Antibody variants against a BolA-like protein

A glutamine, its amide able to both donate and accept hydrogen bonds, sits on a strand of the target, a BolA-like protein. Nearby runs a helix bearing hydrophobic side chains and lysines.

The target: MLALRRLFPATARSFSTTAQRRSAPAAKASPSPPVLSEGEQIIHDKLAAKFSPSQLLVQDVSGGCGTFYAITISSNAFKGLPIVKQHKLVTETLKSDIEGFHGLQIKTIAT

The starting antibody Fv: VH: EVQLVQSGAEVKKPGASVKVSCKASGYSSSGLDIHWVRQAPGQGLEWIGYIFYLLRLPTYARKFQGRVTMTADTSTSTVYMELSSLRSEDTAVYYCARTSRSFSPGFAYWGQGTLVTVSS VL: DVQVTQSPSSLSASVGDRVTITCRSSQSLSEDNDKNSLSWYLHKPGKAPQLLIYEVSNRASGVPDRFSGSGSGTDFTLTISSLQPEDFATYYCQQAYDIPTTFGQGTKVEIK

Modelled complex:
């Protein structure tokens, strides 16, 4: 259970600096240790709670601006659904968060 | 401006393998999924699969499962598609492609194509 | 798998003609949202395919307004309102409603 890893984005979308480039140019070779930004943690916790995923990765790919995320999520909630509906389940869960995004890339895996 | 540049044409014998590269360049940090599409002579476009670049996680069309491998090298911004156990019907122009933005299924960016010829 | 079938397979037309190409999917591409995952491409020999229309009716960047798309559910149409010499090409529809994404067999447009 990821009970206390949430961080509320108190005004997180107003800026970025070079010090906030955590999801930087190279993809992480390993997901651990998962030092998530505030924005990444909020998205991760919402998706973990909704889908009980077997795999979940959330990365800010906007250079730390919190405006473009890449998400990979495996869940049995996606079984039997076409890809568009799988993606819709994710975007509906993140509906309030997406309003401030410039981009969102989603990979869903039915397990 | 996003550009996808592919490796050059290849001639192979049946049973061999071919590895085609696709290098992404330009100013975009969005969408690093690379799709592969081919067109055999006189045929339409056929989707082969895609790789989620950041996690190096591919998905393949069932027809190619077991013969295709897609990999990514994040240090060079390059994706590779390798097709093994080649047959004459694998002769085609192979394209890499990607969407312009998230939530948009259209392939707005295409590589120049790589002709692979399989002949005995 | 979702299949898409184009009609006609080929056509001949004169510069200035209105051209209509249809694409029919084997199952509905409609969702509870307002968008269908159907795209159109132009392809010329020796060139990469060029995206014309995405999500049924949205023109891609730089695509002239003589190209338009319409449709919903299983039936979709690409229209060229006034055919130009550079429009000689093969046109493909593509569904991205489910994996594998699939293309129609193509429609070759020849200018008389």
């Amino acid at each position: 259970m990821l009970a206390l890893r949430r961080l509320f984005p108190a005004t997180a979308r107003s800026f970025s600096t070079t010090a906030q480039r955590r999801s930087a140019p190279a993809a992480k070779a390993s997901p651990s240790p998962p030092v998530l930004s505030e924005g990444e943690q909020i998205i991760h916790d919402k998706l973990a709670a909704k889908f009980s995923p077997s795999q979940l990765l959330v990365q800010d790919v906007s250079g730390g601006c919190g405006t473009f995320y890449a998400i990979t999520i495996s869940s049995n909630a996606f079984k039997g659904l076409p890809i568009v509906k799988q993606h819709k389940l994710v975007t509906e869960t993140l509906k309030s968060d997406i309003e401030g995004f410039h981009g969102l890339q989603i990979k869903t895996i039915a397990t | 401006e996003v550009q996808l540049v592919q490796s050059g044409a290849e001639v192979k014998k049946p049973g061999a393998s071919v590895k085609v590269s696709c290098k992404a360049s330009g100013y975009s940090s969005s969408g690093l999924d690379i799709h592969w599409v081919r067109q055999a002579p006189g045929q339409g476009l056929e989707w082969i699969g895609y790789i989620f670049y950041l996690l190096r996680l591919p998905t393949y069309a069932r027809k190619f499962q077991g013969r295709v491998t897609m990999t990514a090298d994040t240090s060079t911004s390059t994706v590779y598609m390798e097709l093994s156990s080649l047959r004459s019907e694998d002769t085609a122009v192979y394209y890499c492609a990607r969407t312009s933005r998230s939530f948009s299924p259209g392939f707005a960016y295409w590589g120049q194509g790589t002709l692979v010829t399989v002949s005995s | 798998d979702v299949q898409v079938t184009q009609s006609p397979s080929s056509l001949s037309a004169s510069v200035g003609d209105r051209v209509t190409i249809t694409c029919r999917s084997s199952q509905s591409l409609s969702e509870d949202n307002d968008k269908n995952s159907l795209s159109w491409y132009l392809h010329k020999p020796g060139k990469a395919p060029q995206l014309l229309i995405y999500e049924v009716s949205n023109r891609a960047s730089g695509v002239p307004d003589r190209f338009s798309g319409s449709g919903s559910g299983t039936d979709f149409t690409l229209t060229i309102s006034s055919l130009q010499p550079e429009d000689f090409a093969t046109y493909y529809c593509q569904q991205a409603y489910d994996i594998p994404t699939t293309f129609g067999q193509g429609t070759k447009v020849e200018i008389k």

All structures and outcomes here are computed rather than measured, so every effect on binding is a prediction. Numbering is sequential along each chain. Antibody residues are marked VH or VL, and unmarked ones belong to the target. Each variant is made from, and compared with, the parent sequence, meaning the best design so far.

1. VH Leu55, which rests against the target's Leu57, changes to Val. With this change, the antibody is predicted to grip the target worse, and the parent sequence stands. No reliable pose emerges, though valine may simply be too short for this CDR-H2 position.

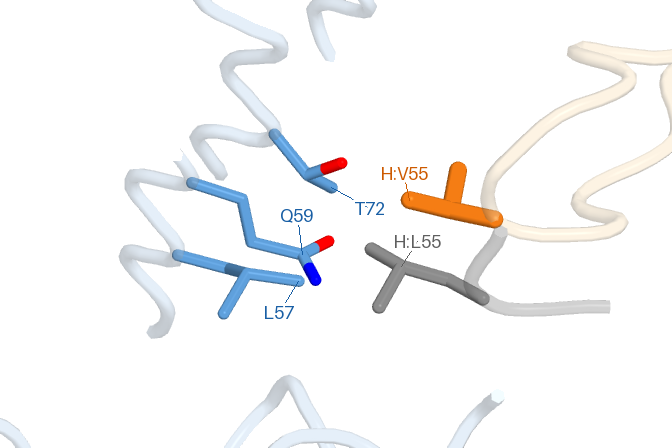
VH Leu55 to Val beside target Leu57, Gln59 and Thr72, with the old side chain gray, the new one orange and target residues blue. Only one of the repeated predictions is pictured each time, with dashes for its possible hydrogen bonds; some don't hold up in repeat predictions, and the text doesn't count them.

2. VH Leu54 to Pro comes with VL Glu31 to Tyr. The leucine touches Val61, and the glutamate lies against Val84 and Lys85. Carrying both, the antibody is expected to attach less firmly, so neither is kept. Its placement is uncertain. Proline may distort CDR-H2, or the helix lysines may favor the lost acid.

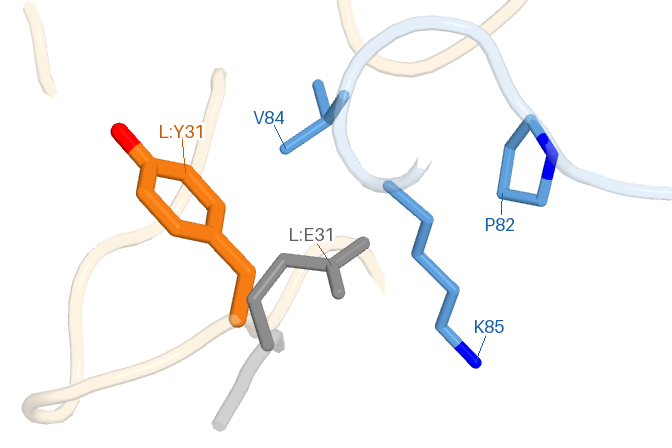
VL Glu31 to Tyr near Pro82, Val84 and Lys85, with the variant laid onto the earlier pose.

3. This variant combines VH Gly31 to Tyr, VH Ser102 to Met and VL Asp98 to Phe. The glycine grazes Phe68 and Gln105, the serine touches Leu104 and hydrogen-bonds to its backbone, and the aspartate touches Pro82 and bonds to the Ile83 backbone. Predicted affinity falls, and the changes are dropped. There is no dependable pose, but neither methionine nor phenylalanine is likely to replace those hydrogen bonds.

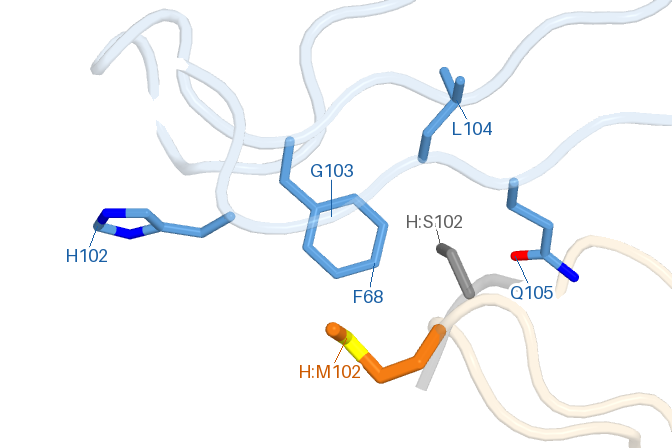
VH Ser102 to Met near Gly103, Leu104 and Gln105.

4. The changes are VH Phe52 to Leu, VL Asn33 to Asp and VL Ser37 to Phe. The old phenylalanine lies over Ala70, Gln105 and Lys107, while the asparagine only brushes Lys88 and the serine Val84. With these, the modelled grip is far better, and all three enter the parent sequence. VH Leu52 still touches Gln105 and Lys107, the backbones of VH Leu54 and VH Leu55 now hydrogen-bond to Gln105, and VH Leu54 reaches Phe68. VL Phe37 settles against Val84, while VL Asp33 still hardly meets Lys88. The smaller leucine may let CDR-H2 approach the strand, but this variant cannot apportion the credit.

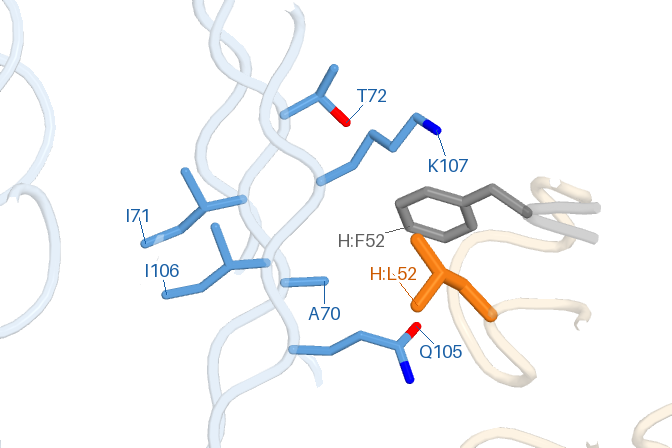
VH Phe52 to Leu near Ala70, Gln105 and Lys107.

5. VH Leu52, against Gln105 and Lys107, changes to Ile. Carrying isoleucine, the antibody is predicted to attach less firmly, so leucine stays. The pose shifts and the side chain keeps only Lys107. VH Leu55 loses its bond to Gln105, and VH Leu54 trades Phe68 for Val61. Branching next to the backbone probably seats the loop less well.

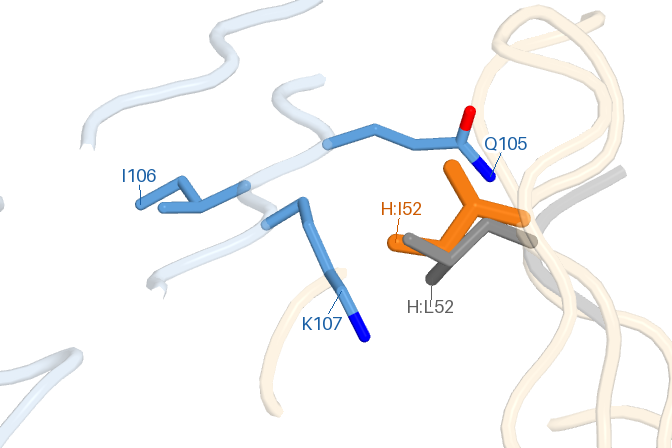
VH Leu52 to Ile near Gln105, Ile106 and Lys107.

6. VH Leu54 changes to His. The leucine touches Phe68 and Gln105, bonding to the latter through its backbone. Computed affinity improves, and this becomes the parent sequence. Histidine keeps the bond and contacts both Val61 and Phe68, while VH Ser102 gains packing against Leu104. A flat ring may fit this patch better than a branched chain.

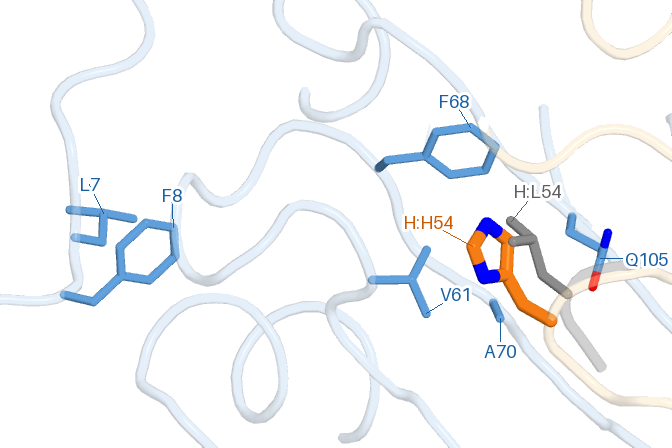
VH Leu54 to His near Val61, Phe68 and Gln105.

7. VH Asp33, which hydrogen-bonds to Gln105, changes to Tyr. With tyrosine, the predicted grip is far worse, and aspartate stays. The ring reaches His87 and bonds to the Ile106 backbone, but the bond to Gln105 goes, and VH Phe103 loses His87, Thr91 and Ile106. Tyrosine seems to compete for space that CDR-H3 already fills.

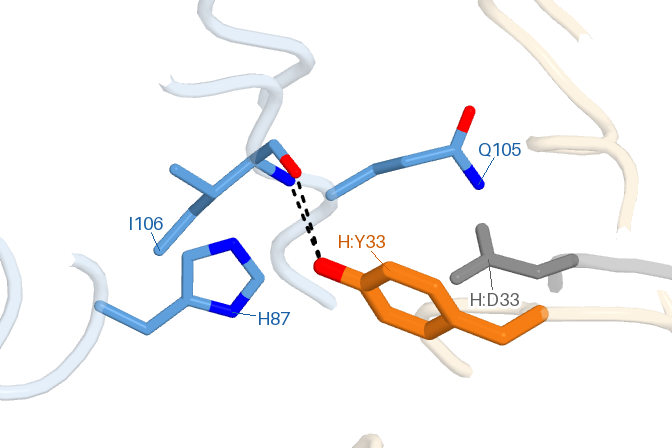
VH Asp33 to Tyr near His87, Gln105 and Ile106.

8. VH Leu55 to Thr accompanies VL Tyr97 to Asn. The leucine touches Ala70 and bonds through its backbone to Gln105; the tyrosine covers Pro82 and Val84, with a main-chain hydrogen bond to the latter. Carrying the pair, the antibody is expected to attach far less firmly, and both are discarded. No trustworthy pose results. Smaller polar side chains plausibly give up hydrophobic packing at either site or both.

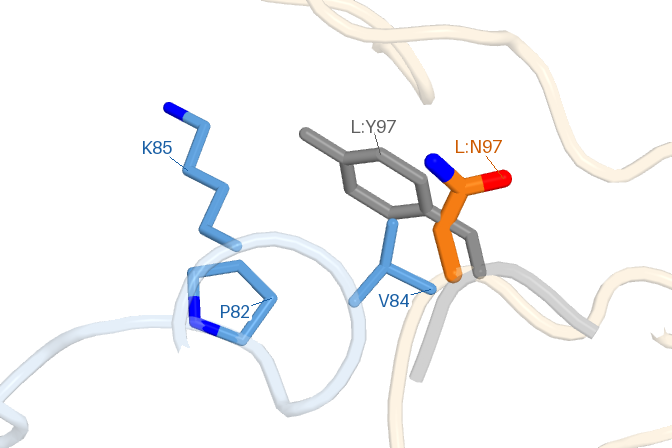
VL Tyr97 to Asn near Pro82, Val84 and Lys85.

9. VH Ser30 to Phe is paired with VL Glu31 to Asp. The serine skims Phe68, while the glutamate lies along Val84, Lys85 and Lys88, forming a salt bridge with the last. Predicted affinity rises, and both join the parent sequence. VL Asp31 keeps only the salt bridge, and VH Phe30 finds no lasting partner. VL Asp33 now sits near the like-charged Glu92, and VH Ser102 loses its packing against Leu104. These contacts do not explain the gain.

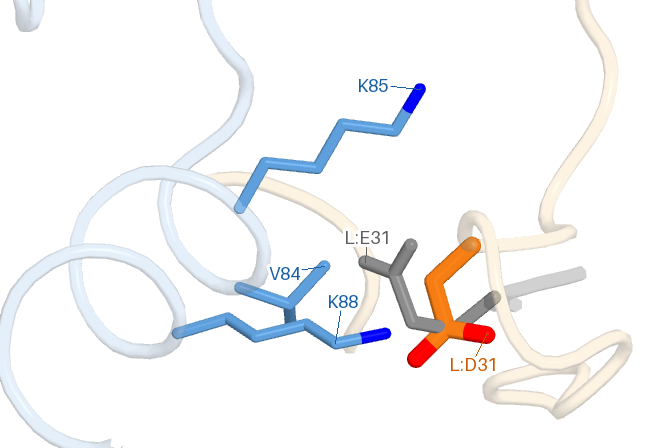
VL Glu31 to Asp near Val84, Lys85 and Lys88.

10. VH Leu32 to His comes with VH Phe103 to Leu. The former scarcely reaches Gln105, and the latter nestles among His87, Thr91, Leu104 and Ile106. With both, the modelled grip is about the same, and the parent sequence stands. VH His32 remains peripheral. VH Leu103 keeps His87 and Ile106, while VH Ser102 picks up packing against Gly103 and Leu104, perhaps compensating for the missing ring.

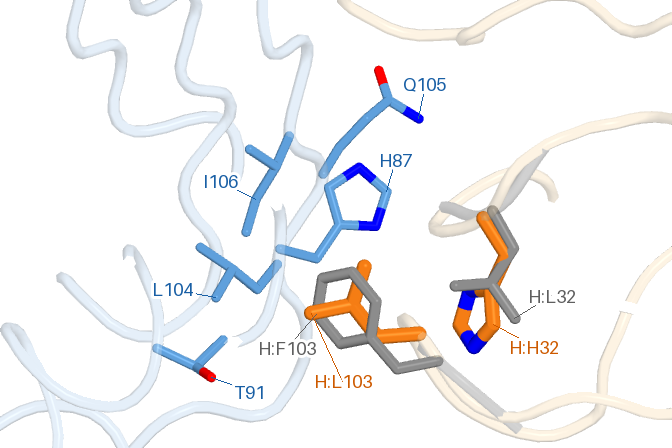
VH Phe103 to Leu and VH Leu32 to His near His87, Thr91, Gln105 and Ile106.

11. VL Phe37, resting on Val84, changes to Leu. Carrying leucine, the antibody is predicted to attach far less firmly, so phenylalanine stays. Leucine still touches Val84, but the pose moves, suggesting that the shape of this contact helps orient the antibody.

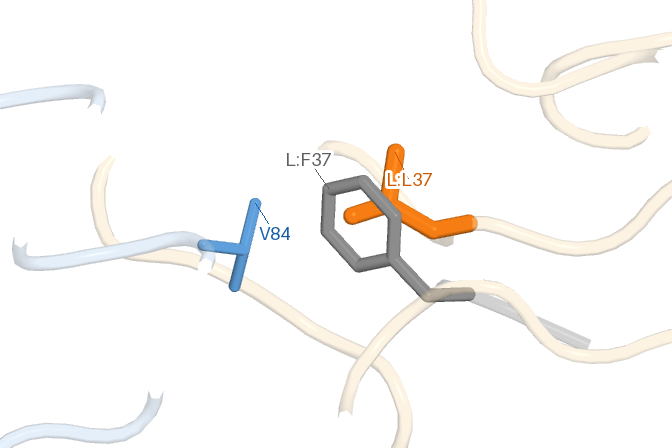
VL Phe37 to Leu beside Val84.

12. VH Gly31 to Tyr is combined with VH Leu52 to Ser. The glycine lightly touches Phe68 and Gln105, and the leucine lies against Gln105 and Lys107. Computed affinity declines, and neither is kept. In a shifted pose, tyrosine meets Phe68 and serine retains only Gln105. Lost packing against Lys107 may be the cost, though the tyrosine could also contribute.

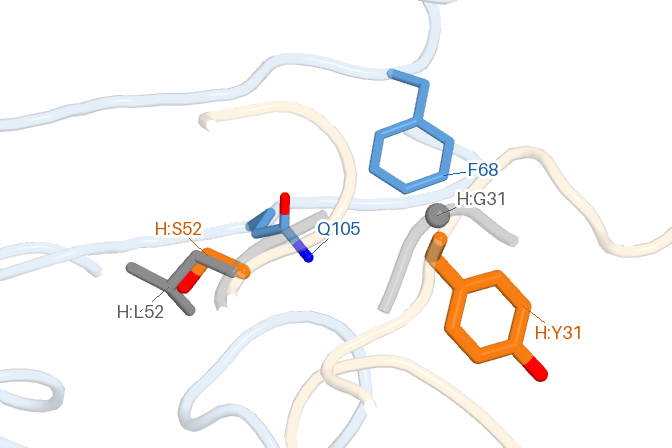
VH Leu52 to Ser and VH Gly31 to Tyr near Phe68 and Gln105, with the old binder laid onto the new pose.

13. VL Phe37, against Val84, changes back to Ser. With serine, the predicted grip is worse, and the parent sequence is unchanged. Serine hardly reaches Val84, and this lone change shows that the ring itself contributes. Since leucine fares worse still, size alone cannot explain the preference.

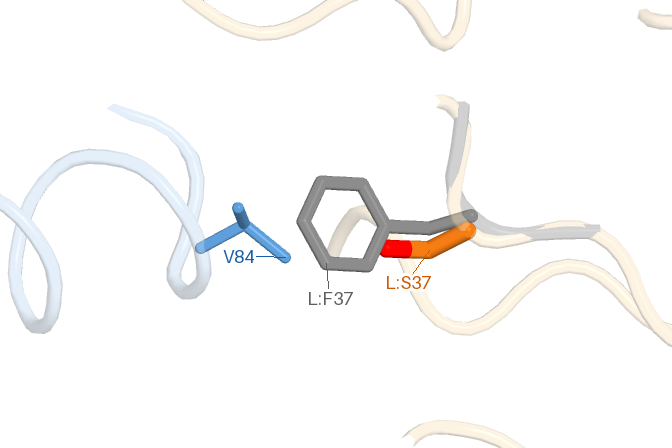
VL Phe37 to Ser beside Val84, with the old binder laid onto the new pose.

14. VH Gly31 to Ile accompanies VH Leu52 to Phe. The glycine grazes Phe68 and Gln105, and the leucine contacts Gln105 and Lys107. Carrying both, the antibody is expected to attach far less firmly, and they are dropped. Isoleucine remains marginal, while phenylalanine spreads over Ile71, Gln105, Ile106 and Lys107. The pose shifts and the VH Pro58 backbone bonds to Lys107, but VH His54 and VH Leu55 lose their bonds to Gln105, and VH Phe103 leaves His87. The larger ring probably pushes CDR-H2 out of register, although the changes are not separated here.

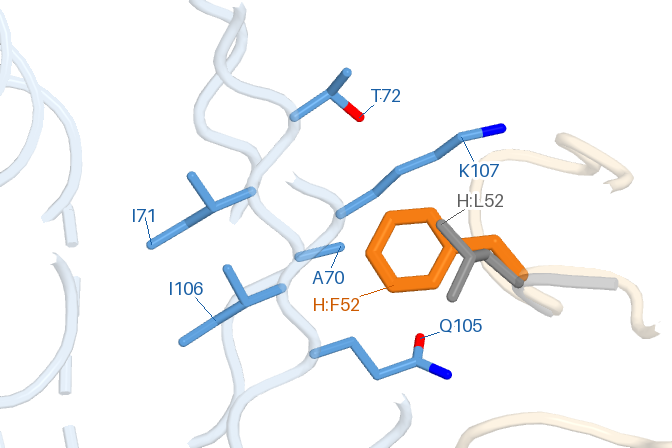
VH Leu52 to Phe near Ile71, Gln105, Ile106 and Lys107, with the old binder laid onto the new pose.

The best design is variant 9, predicted to bind far better than the start. It carries VH Phe30, VH Leu52, VH His54, VL Asp31, VL Asp33 and VL Phe37.

Its sequence: VH: EVQLVQSGAEVKKPGASVKVSCKASGYSSFGLDIHWVRQAPGQGLEWIGYILYHLRLPTYARKFQGRVTMTADTSTSTVYMELSSLRSEDTAVYYCARTSRSFSPGFAYWGQGTLVTVSS VL: DVQVTQSPSSLSASVGDRVTITCRSSQSLSDDDDKNFLSWYLHKPGKAPQLLIYEVSNRASGVPDRFSGSGSGTDFTLTISSLQPEDFATYYCQQAYDIPTTFGQGTKVEIK

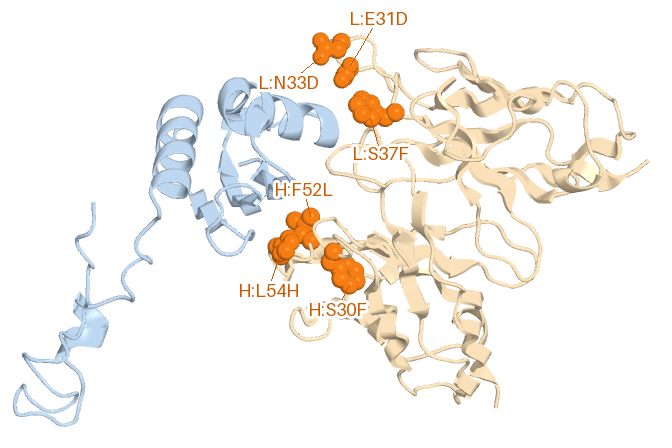
The whole final complex, target pale blue and antibody pale orange, with side chains that differ from the start as orange spheres.

On the target's strands, the predictions favor a CDR-H2 whose backbone hydrogen-bonds to Gln105. That arrangement goes with VH Leu52 against Gln105 and Lys107, a compact ring at VH His54 against Val61 and Phe68, and VH Leu55 against Ala70. Between strand and helix, VH Phe103 supplies a hydrophobic side chain, and leucine appears tolerable there, at least alongside VH His32.

On the helix, they favor aromatic rings around Val84, from VL Phe37 and probably VL Tyr97, with VL Asp98 bonding to the Ile83 backbone. Acidic side chains at VL positions 31 to 33 pair with Lys85 and Lys88.

They disfavor bulk at VH position 33, β-branched residues at VH positions 52 and 55, and loss of the ring at VL position 37. New contacts appear to be a poor trade when they cost the hydrogen bonds to Gln105.